User: The target is a Bdellovibrio endonuclease/exonuclease/phosphatase domain-containing protein: MIKGLILALSLSVSSYAFAEEIQKEIPADKDVHTQFGQCQHEFLPSNFDLFVWNIKKAEAKDRWARDFEYFVPKNDLILIQEGMIDSYVPNVILRQKNFCWDFATSFLEKDGDQTGVMNGSYARPSMVHFLRSPGREPVIKTPKMVLVSEYAIANSPFTLWVANIHGLNFVANKHNREQIEQVAAFLKKHEGPLIFAGDFNSWNGERLAYLDEILGKLKMKKLPFANDNRRFKLDHIYVRGLEATSTTLHNDIETSDHKPLSASFRLK

The starting minibinder is: MKKSKFKKKDYSPELKKIIKYLKKWEKKGYNKEVKIFIKTVRQKYDLLTTGKPTLVYPDSFERIFKRVKKFFKKEDKKRKKK

Backbone model:
């Protein structure tokens, strides 16, 4: 009798200690956004280049940094998922002169390191806005994040809205769908050109179908990529009001479990 | 590296100033361009006054106004050459 009670209390204490050890801190709204670097340009050109990459927290370290430093200066807009504010990644980021970066923290690791999504650009954004996912990942109860930035376009009355997503993963499809609907409802406020890109965590056909359906209602189209040998097509670029003059899936990059996407655009 | 703080401000004076300027160009036959700019400026105003948590760069309306002025002066020169 007493041994059974002691075991039950021990299991309860162990479960509490385990849950507390894996618990992640979700920042208050005032602590979500961090700004890095300086960019000199007021406007995006009417022809511009986009780079999109889930960098897996830069776990490949210097191998990742060499790939990152190769791609960033060739582009005008950079959308990163699984970015980090730690002792390493910001130093790599800040070596990229003439870029400004806006980081939206999803959660803090136990050691205080931050992970989230990051938008980089040569042109100063005229607005940034984050959307924390309504749903949470199981067990660790962490949100995913979306960061939207606005850019003025040279010689145009339009502005561009660019949404960078890290989608909910280990949830029922309805919770991933809810996140997409939240972002789409926000993007619907904009009548100009749109980019909605990132890691949608679209690892099943239902998610792919729903993504195409709801973004299709916004008049957005998914960009095609040649030689797409990805096991799961998680990362996408959806656009409205832009002509894609090239698209590339960078199959040869091995410094993340995600392959980078790039695209070049002309304003219609 | 800096943490940003969300700031609310009454942007009604900035909105009124830009709209007044845009209506001058509407009278000069730039109705399509003016309509687009009005929508953009009102969109920005609504986000700055109702959206949370929106980060607003301090010079955003000033940047919009500068862009509006430059755009119409350039467009007006182009139309006069035709």
């Amino acid at each position: 009798m007493i041994k059974g009670l002691i075991l039950a209390l021990s299991l309860s204490v162990s479960s509490y200690a385990f849950a507390e050890e894996i618990q992640k801190e979700i920042p208050a709204d005032k602590d979500v956004h961090t700004q890095f670097g300086q960019c000199q340009h007021e406007f995006l050109p009417s022809n511009f280049d986009l780079f999109v990459w889930n960098i897996k927290k830069a776990e490949a370290k210097d191998r990742w940094a060499r790939d990152f430093e190769y791609f960033v200066p060739k582009n005008d807009l950079i959308l990163i998922q699984e970015g980090m504010i730690d002792s390493y990644v910001p130093n790599v980021i800040l070596r990229q002169k003439n870029f400004c970066w806006d980081f939206a923290t999803s959660f803090l690791e136990k050691d205080g390191d931050q992970t989230g999504v990051m938008n980089g650009s040569y042109a100063r954004p005229s607005m940034v806005h984050f959307l924390r996912s309504p749903g949470r990942e199981p067990v660790i109860k962490t949100p995913k994040m979306v960061l939207v930035s606005e850019y003025a376009i040279a010689n145009s009355p339009f502005t561009l809205w660019v949404a960078n997503i890290h989608g909910l993963n280990f949830v029922a499809n309805k919770h991933n769908r809810e996140q997409i609907e939240q972002v789409a409802a926000f993007l619907k406020k904009h009548e100009g050109p749109l980019i909605f890109a990132g890691d949608f965590n679209s690892w099943n056909g239902e998610r792919l179908a729903y993504l195409d359906e709801i973004l299709g209602k916004l008049k957005m189209k998914k960009l095609p990529f040649a030689n797409d040998n990805r096991r799961f097509k998680l990362d996408h670029i959806y656009v409205r009001g832009l002509e894609a003059t090239s698209t590339t899936l960078h199959n040869d990059i091995e410094t993340s479990d995600h392959k980078p996407l790039s695209a070049s655009f002309r304003l219609k | 590296m800096k943490k940003s703080k969300f700031k609310k401000k009454d942007y009604s004076p900035e909105l009124k100033k830009i709209i007044k300027y845009l209506k001058k160009w509407e009278k000069k036959g730039y109705n399509k361009e003016v309509k687009i700019f009005i929508k953009t400026v009102r969109q920005k105003y609504d986000l700055l006054t109702t959206g949370k948590p929106t980060l607003v760069y301090p010079d955003s309306f000033e940047r919009i106004f500068k862009r509006v002025k430059k755009f119409f002066k350039k467009e007006d020169k182009k139309r006069k050459k035709k």

Where do they meet?

Expert: A short binder strand pairs with the target strand around Val128. Binder helix 2 lies against target Pro157, Trp161 and Lys189, while helix 3 reaches the target loops carrying Phe43, Arg124 and Asn155. All structures and binding effects here are computed, not measured, and may be mistaken. Each trial modifies the best design so far, called the reference.

User: Do T40S, L48N and P53L tighten or loosen the modelled complex?

Expert: They tighten it in the model and enter the reference. Like the proline, binder Leu53 rests against target Asp29 and Phe130, but it adds contact with His129 and a backbone hydrogen bond to Phe130. Proline lacks a backbone NH, so replacing it plausibly extends strand pairing. Binder position 40 only grazes the target and 48 has no lasting contact, though neither can be ruled out.

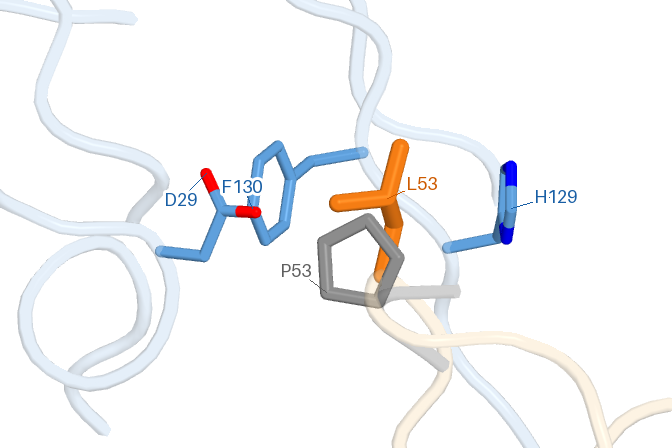
P53L beside target Asp29, His129 and Phe130, with the old side chain gray, the new one orange and target residues blue. The close-ups each come from a single predicted structure, whose polar contacts are dashed; the description keeps to bonds found in a majority of the models.

User: What is your verdict on F71E with K74L: help, hindrance or neither?

Expert: A large predicted hindrance. Binder Phe71 covers target Asn155, Ser156 and Pro157, and binder Lys74 hydrogen-bonds to that asparagine. A carboxylate probably suits this ring's site poorly, and leucine cannot supply the bond. The variant has no reliable placement, so its contacts are unknown.

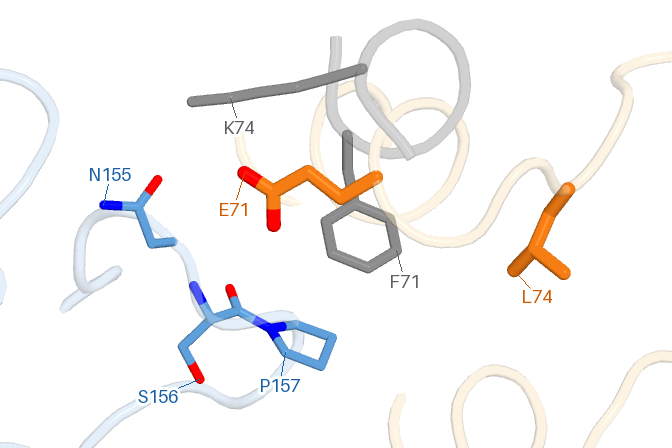
F71E and K74L near target Asn155, Ser156 and Pro157.

User: With F37W, Y57F and F71Y, does the binder hold on as well as before?

Expert: No, it is predicted to hold far less well, with no convincing fit. Binder Phe37 and Phe71 both touch target Pro157, where larger rings may crowd. Y57F removes the hydroxyl through which binder Tyr57 bonds to target Gln35 and Asp102. Any of these could matter.

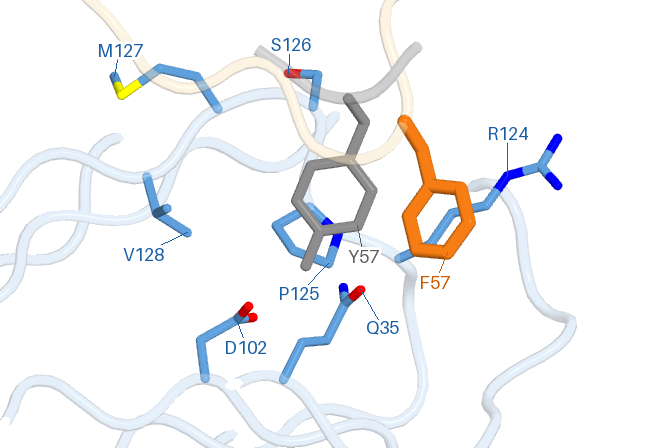
Y57F among target Gln35, Asp102, Pro125 and Ser126.

User: Does the K39Q, F71L variant bind less well than the reference?

Expert: Yes, far less well in the prediction, which cannot place it confidently. Glutamine lacks the charge for binder Lys39's salt bridge to target Glu191, and leucine may cover the target's Pro157 loop less fully than phenylalanine.

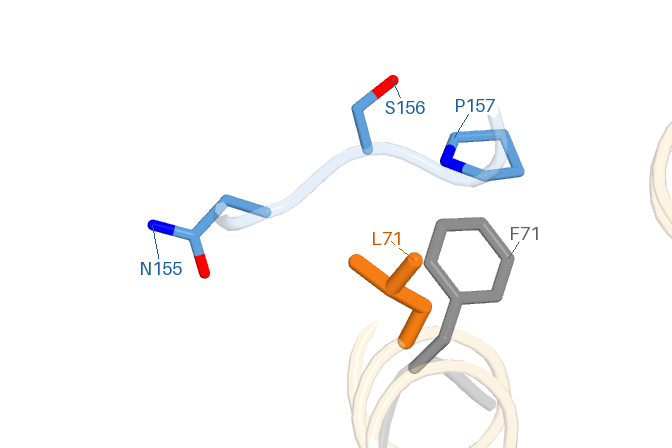
F71L beside target Asn155, Ser156 and Pro157.

User: Do G51D and R67H make the complex tighter or looser?

Expert: Much tighter, as modelled, and both carry forward. Binder His67 keeps arginine's contact with target Phe43 and its bond to the Ser156 backbone, but gives up Ala152, Pro157 and Phe158. Binder Asp51 brushes target His129, where glycine has no regular contact. Elsewhere, binder Leu53 gains a backbone bond to that histidine, and binder Glu33 meets target Pro157. These changes do not clearly explain so large a gain.

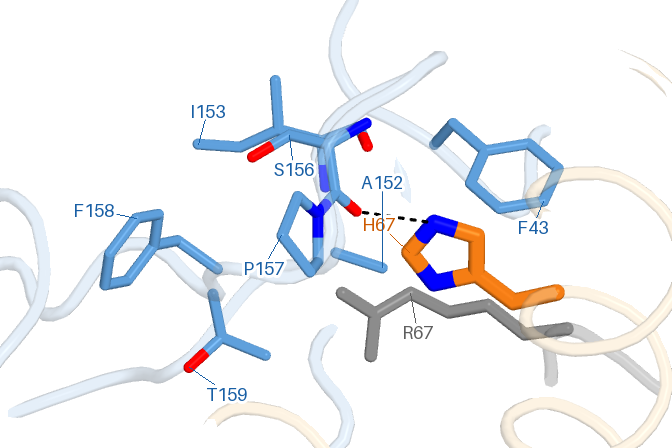
R67H near target Phe43, Ala152 and Ser156.

User: Are D51N and R63L a help, a hindrance or neither?

Expert: A major hindrance, by prediction. Binder Arg63 hydrogen-bonds to the backbone of target Arg124 and Pro125, despite the nearby positive charge. Leu63 merely rests against target Glu42 and Phe43, and the binder shifts. Those bonds may anchor it, though binder position 51, still grazing target His129, also loses its charge.

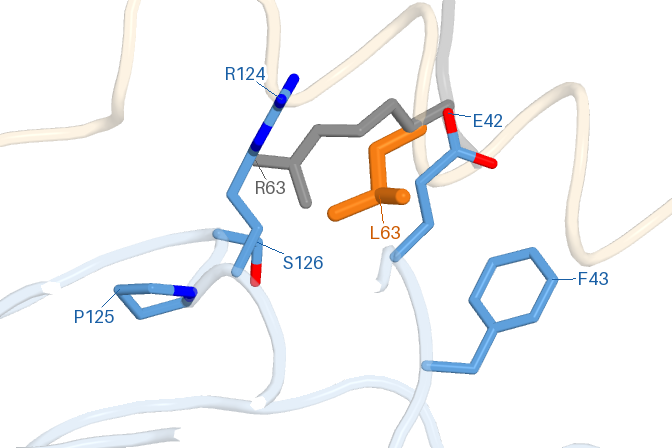
R63L among target Glu42, Phe43, Arg124 and Pro125.

User: Does the binder keep its grip with I36M, V56Y and H67S?

Expert: No, its computed grip is far weaker. Binder Met36 keeps target Phe158 but loses Pro157, and binder Ser67 keeps the bond to target Ser156 but loses Phe43. Binder Tyr56 touches target Met127, as valine does. Reduced nonpolar packing may contribute, as may the loss of binder Leu53's backbone bond to target Phe130.

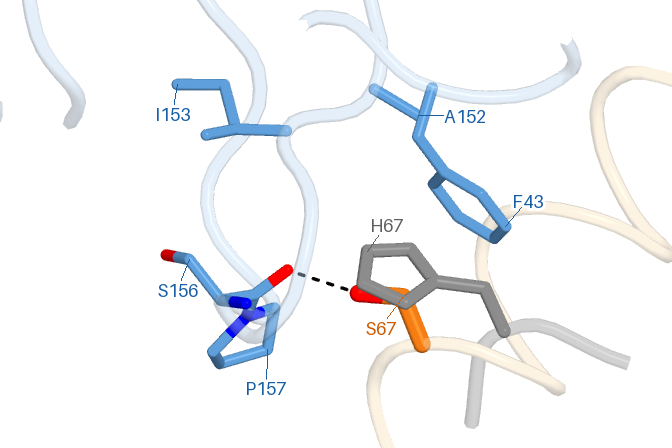
H67S near target Phe43 and Ser156.

User: Is binding weaker than the reference's with K52M and L53D?

Expert: Yes, it is expected to be much weaker, and no dependable pose emerges. Binder Lys52 forms a salt bridge with target Asp29, which binder Leu53 also touches. Removing a positive charge and adding a negative one probably turns attraction into repulsion.

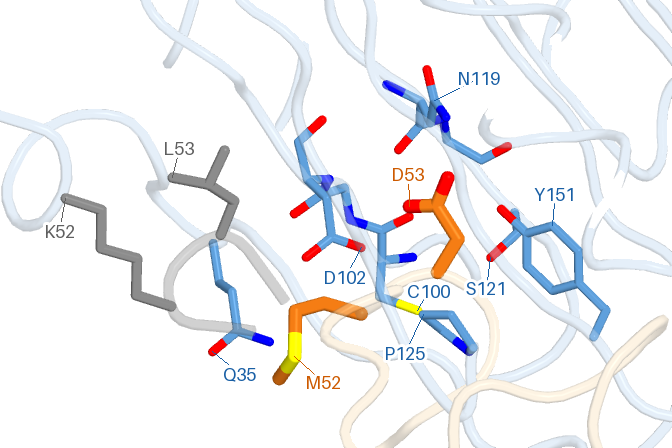
K52M and L53D laid onto the reference pose, with target residues including Gln35, Asp102 and Pro125.

User: Do Y57W and R63Q tighten or loosen things?

Expert: They greatly loosen the modelled complex, leaving its arrangement uncertain. Tryptophan is bulkier than binder Tyr57 and has no hydroxyl for target Gln35 and Asp102. Glutamine, neutral and shorter than binder Arg63, may miss the target backbone at Arg124 and Pro125.

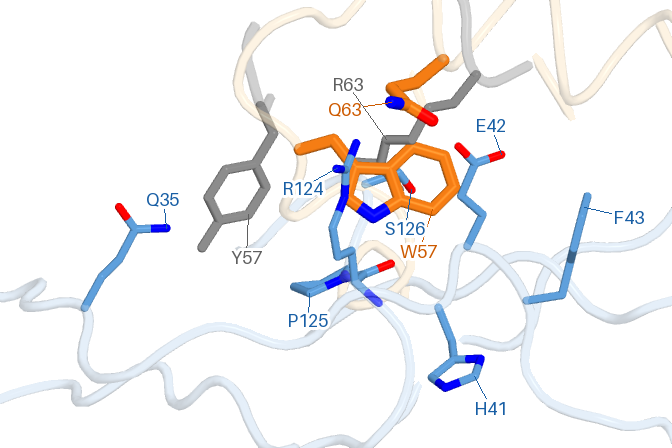
Y57W and R63Q laid onto the reference pose, near target Gln35, Glu42, Arg124 and Pro125.

User: How would you judge L53Y, Y57L and K70P?

Expert: A strong hindrance in the model. Binder Tyr53 preserves leucine's contacts. Binder Leu57 stays against target Pro125 and Ser126 but loses Gln35 and Asp102, again suggesting that the hydroxyl matters. However, binder Pro70 gives up a glancing contact with target Phe43 and could distort helix 3.

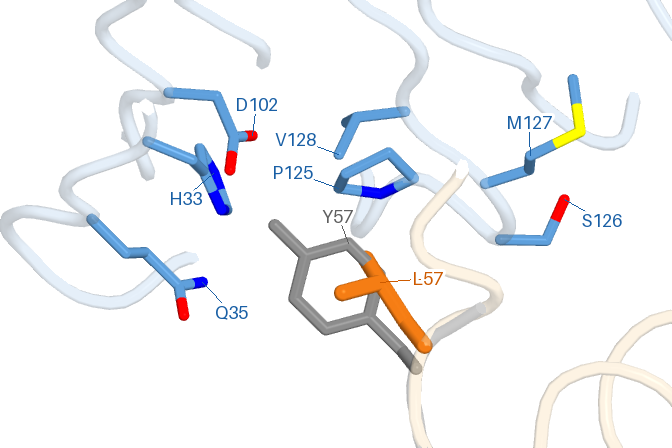
Y57L among target Gln35, Asp102, Pro125 and Ser126.

User: Does the D51F, D59N variant hold on as well as the reference?

Expert: No, its predicted hold is much poorer, with no trustworthy placement. Asparagine cannot reproduce binder Asp59's salt bridge to target Arg124, while D51F replaces a small acid near target His129 with a bulky hydrophobic ring. Either could be responsible.

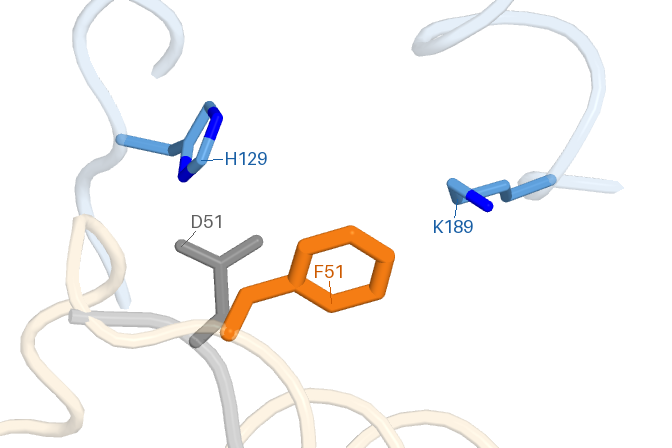
D51F near target His129 and Lys189.

User: With F6Y and Q43L, does it bind less well?

Expert: No, it is predicted to bind better, and this becomes the reference. Binder Leu43 loses glutamine's bond to the target Lys189 backbone but still lies against Trp161 and Lys189. Leucine plausibly suits that ring and lysine's hydrocarbon stem. Binder Leu47 also regains target Phe186, and binder Lys44 bonds to target Ser126. Binder position 6 has no persistent contact either way, though its contribution is not separated out.

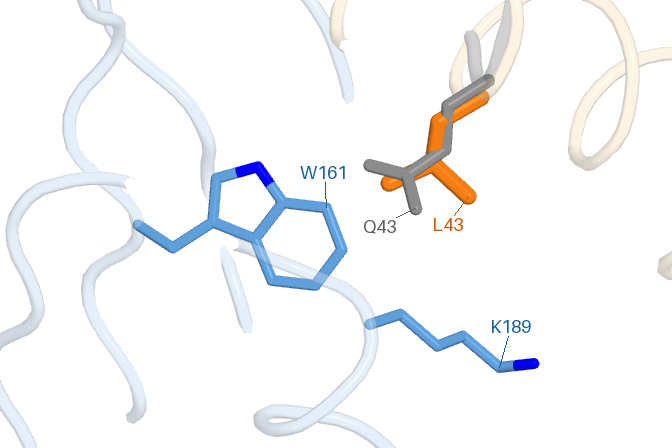
Q43L beside target Trp161 and Lys189.

User: Is the complex tighter or looser with N31K, K44L and S60A?

Expert: Far looser in the prediction, without a credible pose. Leucine removes binder Lys44's salt bridge to target Glu150 and its hydrogen bond to Ser126. Alanine removes binder Ser60's bond to that serine's backbone. Binder Asn31 has no regular target partner to lose.

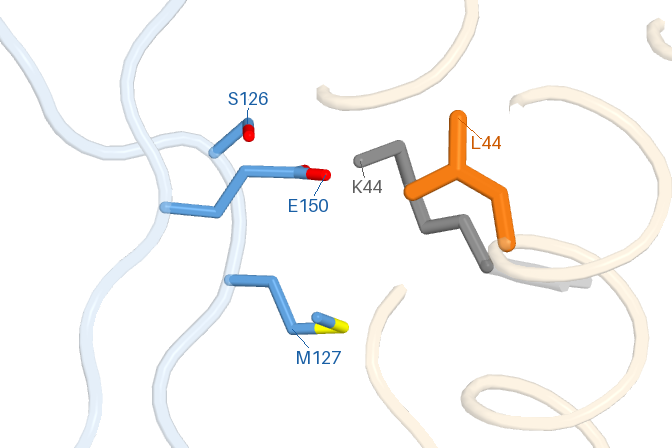
K44L laid onto the reference pose, near target Ser126, Met127 and Glu150.

User: And E33N with S60A: help, hindrance or neither?

Expert: Neither, really: predicted binding is about the same, so the reference stays. Binder position 33 skims target Pro157 before and after. Binder Ala60 touches target Ser126 instead of hydrogen-bonding to it, and binder Lys44 loses its bond there too. Both bonds seem dispensable, which points to the lost salt bridge in the previous trial.

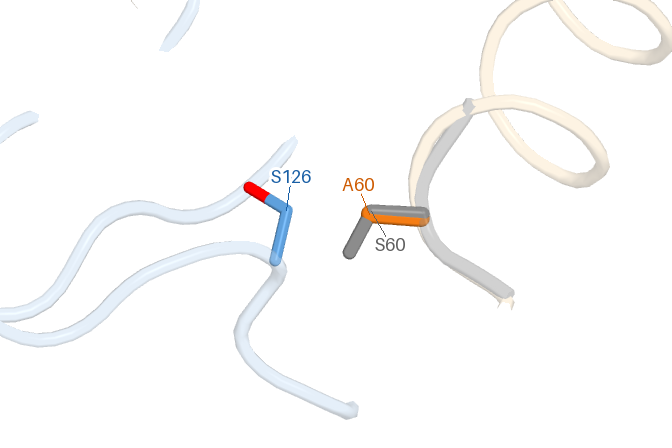
S60A beside target Ser126.

User: Does the binder hold as firmly with K8N and Y57E?

Expert: No, far less firmly in the model, and its position is unresolved. Binder Lys8 has no stable target contact. Glutamate at 57 removes a ring that lies against target Gln35, Pro125, Ser126 and Val128, and its charge may repel target Asp102.

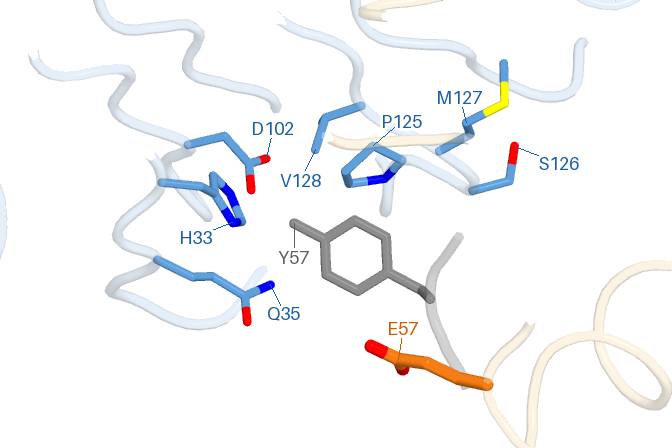
Y57E laid onto the reference pose, among target Gln35, Asp102, Pro125 and Val128.

User: Do S40A, V56I and D59S leave it binding less well?

Expert: Yes, computed binding is much worse. Binder Ile56 retains target Met127, binder Ala40 loses faint contacts with target Glu150 and Thr159, and binder Ser59 loses the salt bridge to target Arg124. That bridge is the likeliest cause, consistent with the variant containing D59N, though neither trial isolates it.

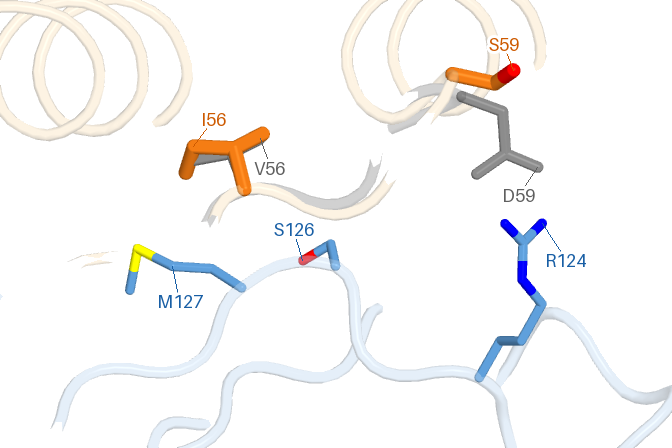
V56I and D59S near target Arg124, Ser126 and Met127.

User: Which design comes out best?

Expert: The one carrying F6Y, T40S, Q43L, L48N, G51D, P53L and R67H, predicted to bind far better than the start: MKKSKYKKKDYSPELKKIIKYLKKWEKKGYNKEVKIFIKSVRLKYDLNTTDKLTLVYPDSFERIFKHVKKFFKKEDKKRKKK

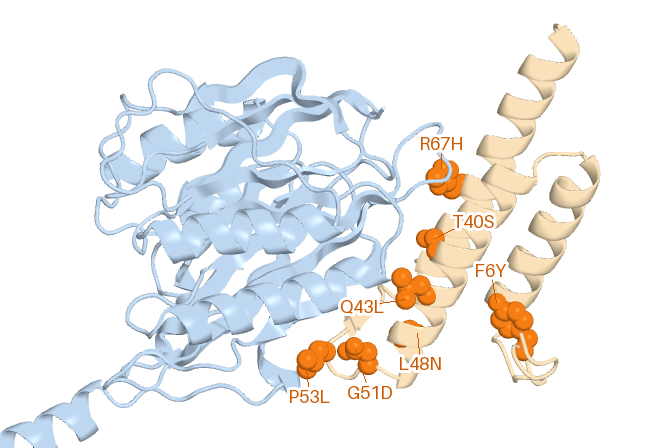
The final complex, with the target pale blue, the binder pale orange and side chains that differ from the start as orange spheres.

User: What does this target want from a binder?

Expert: The predictions favor backbone pairing with target Ser126, Val128 and Phe130, made by binder Tyr57, Leu55 and Leu53. Tyrosine suits position 57 by offering both a ring and a hydroxyl. They also favor nonpolar cover: binder Leu43 and Leu47 on target Trp161, and binder Ile36, Phe37 and Phe71 around target Pro157. Binder His67, against target Phe43, is favored together with binder Asp51.

Around these, the preferred designs match charges: binder Lys39 with target Glu191, binder Lys44 with target Glu150, and binder Asp59 with target Arg124, whose backbone accepts a bond from binder Arg63.

Because swaps come in groups, individual preferences are inferences. Still, the predictions argue against neutralizing those charges, putting acids at binder positions 53, 57 or 71, placing proline in helix 3, or replacing Tyr57 or Phe71, even with similar residues.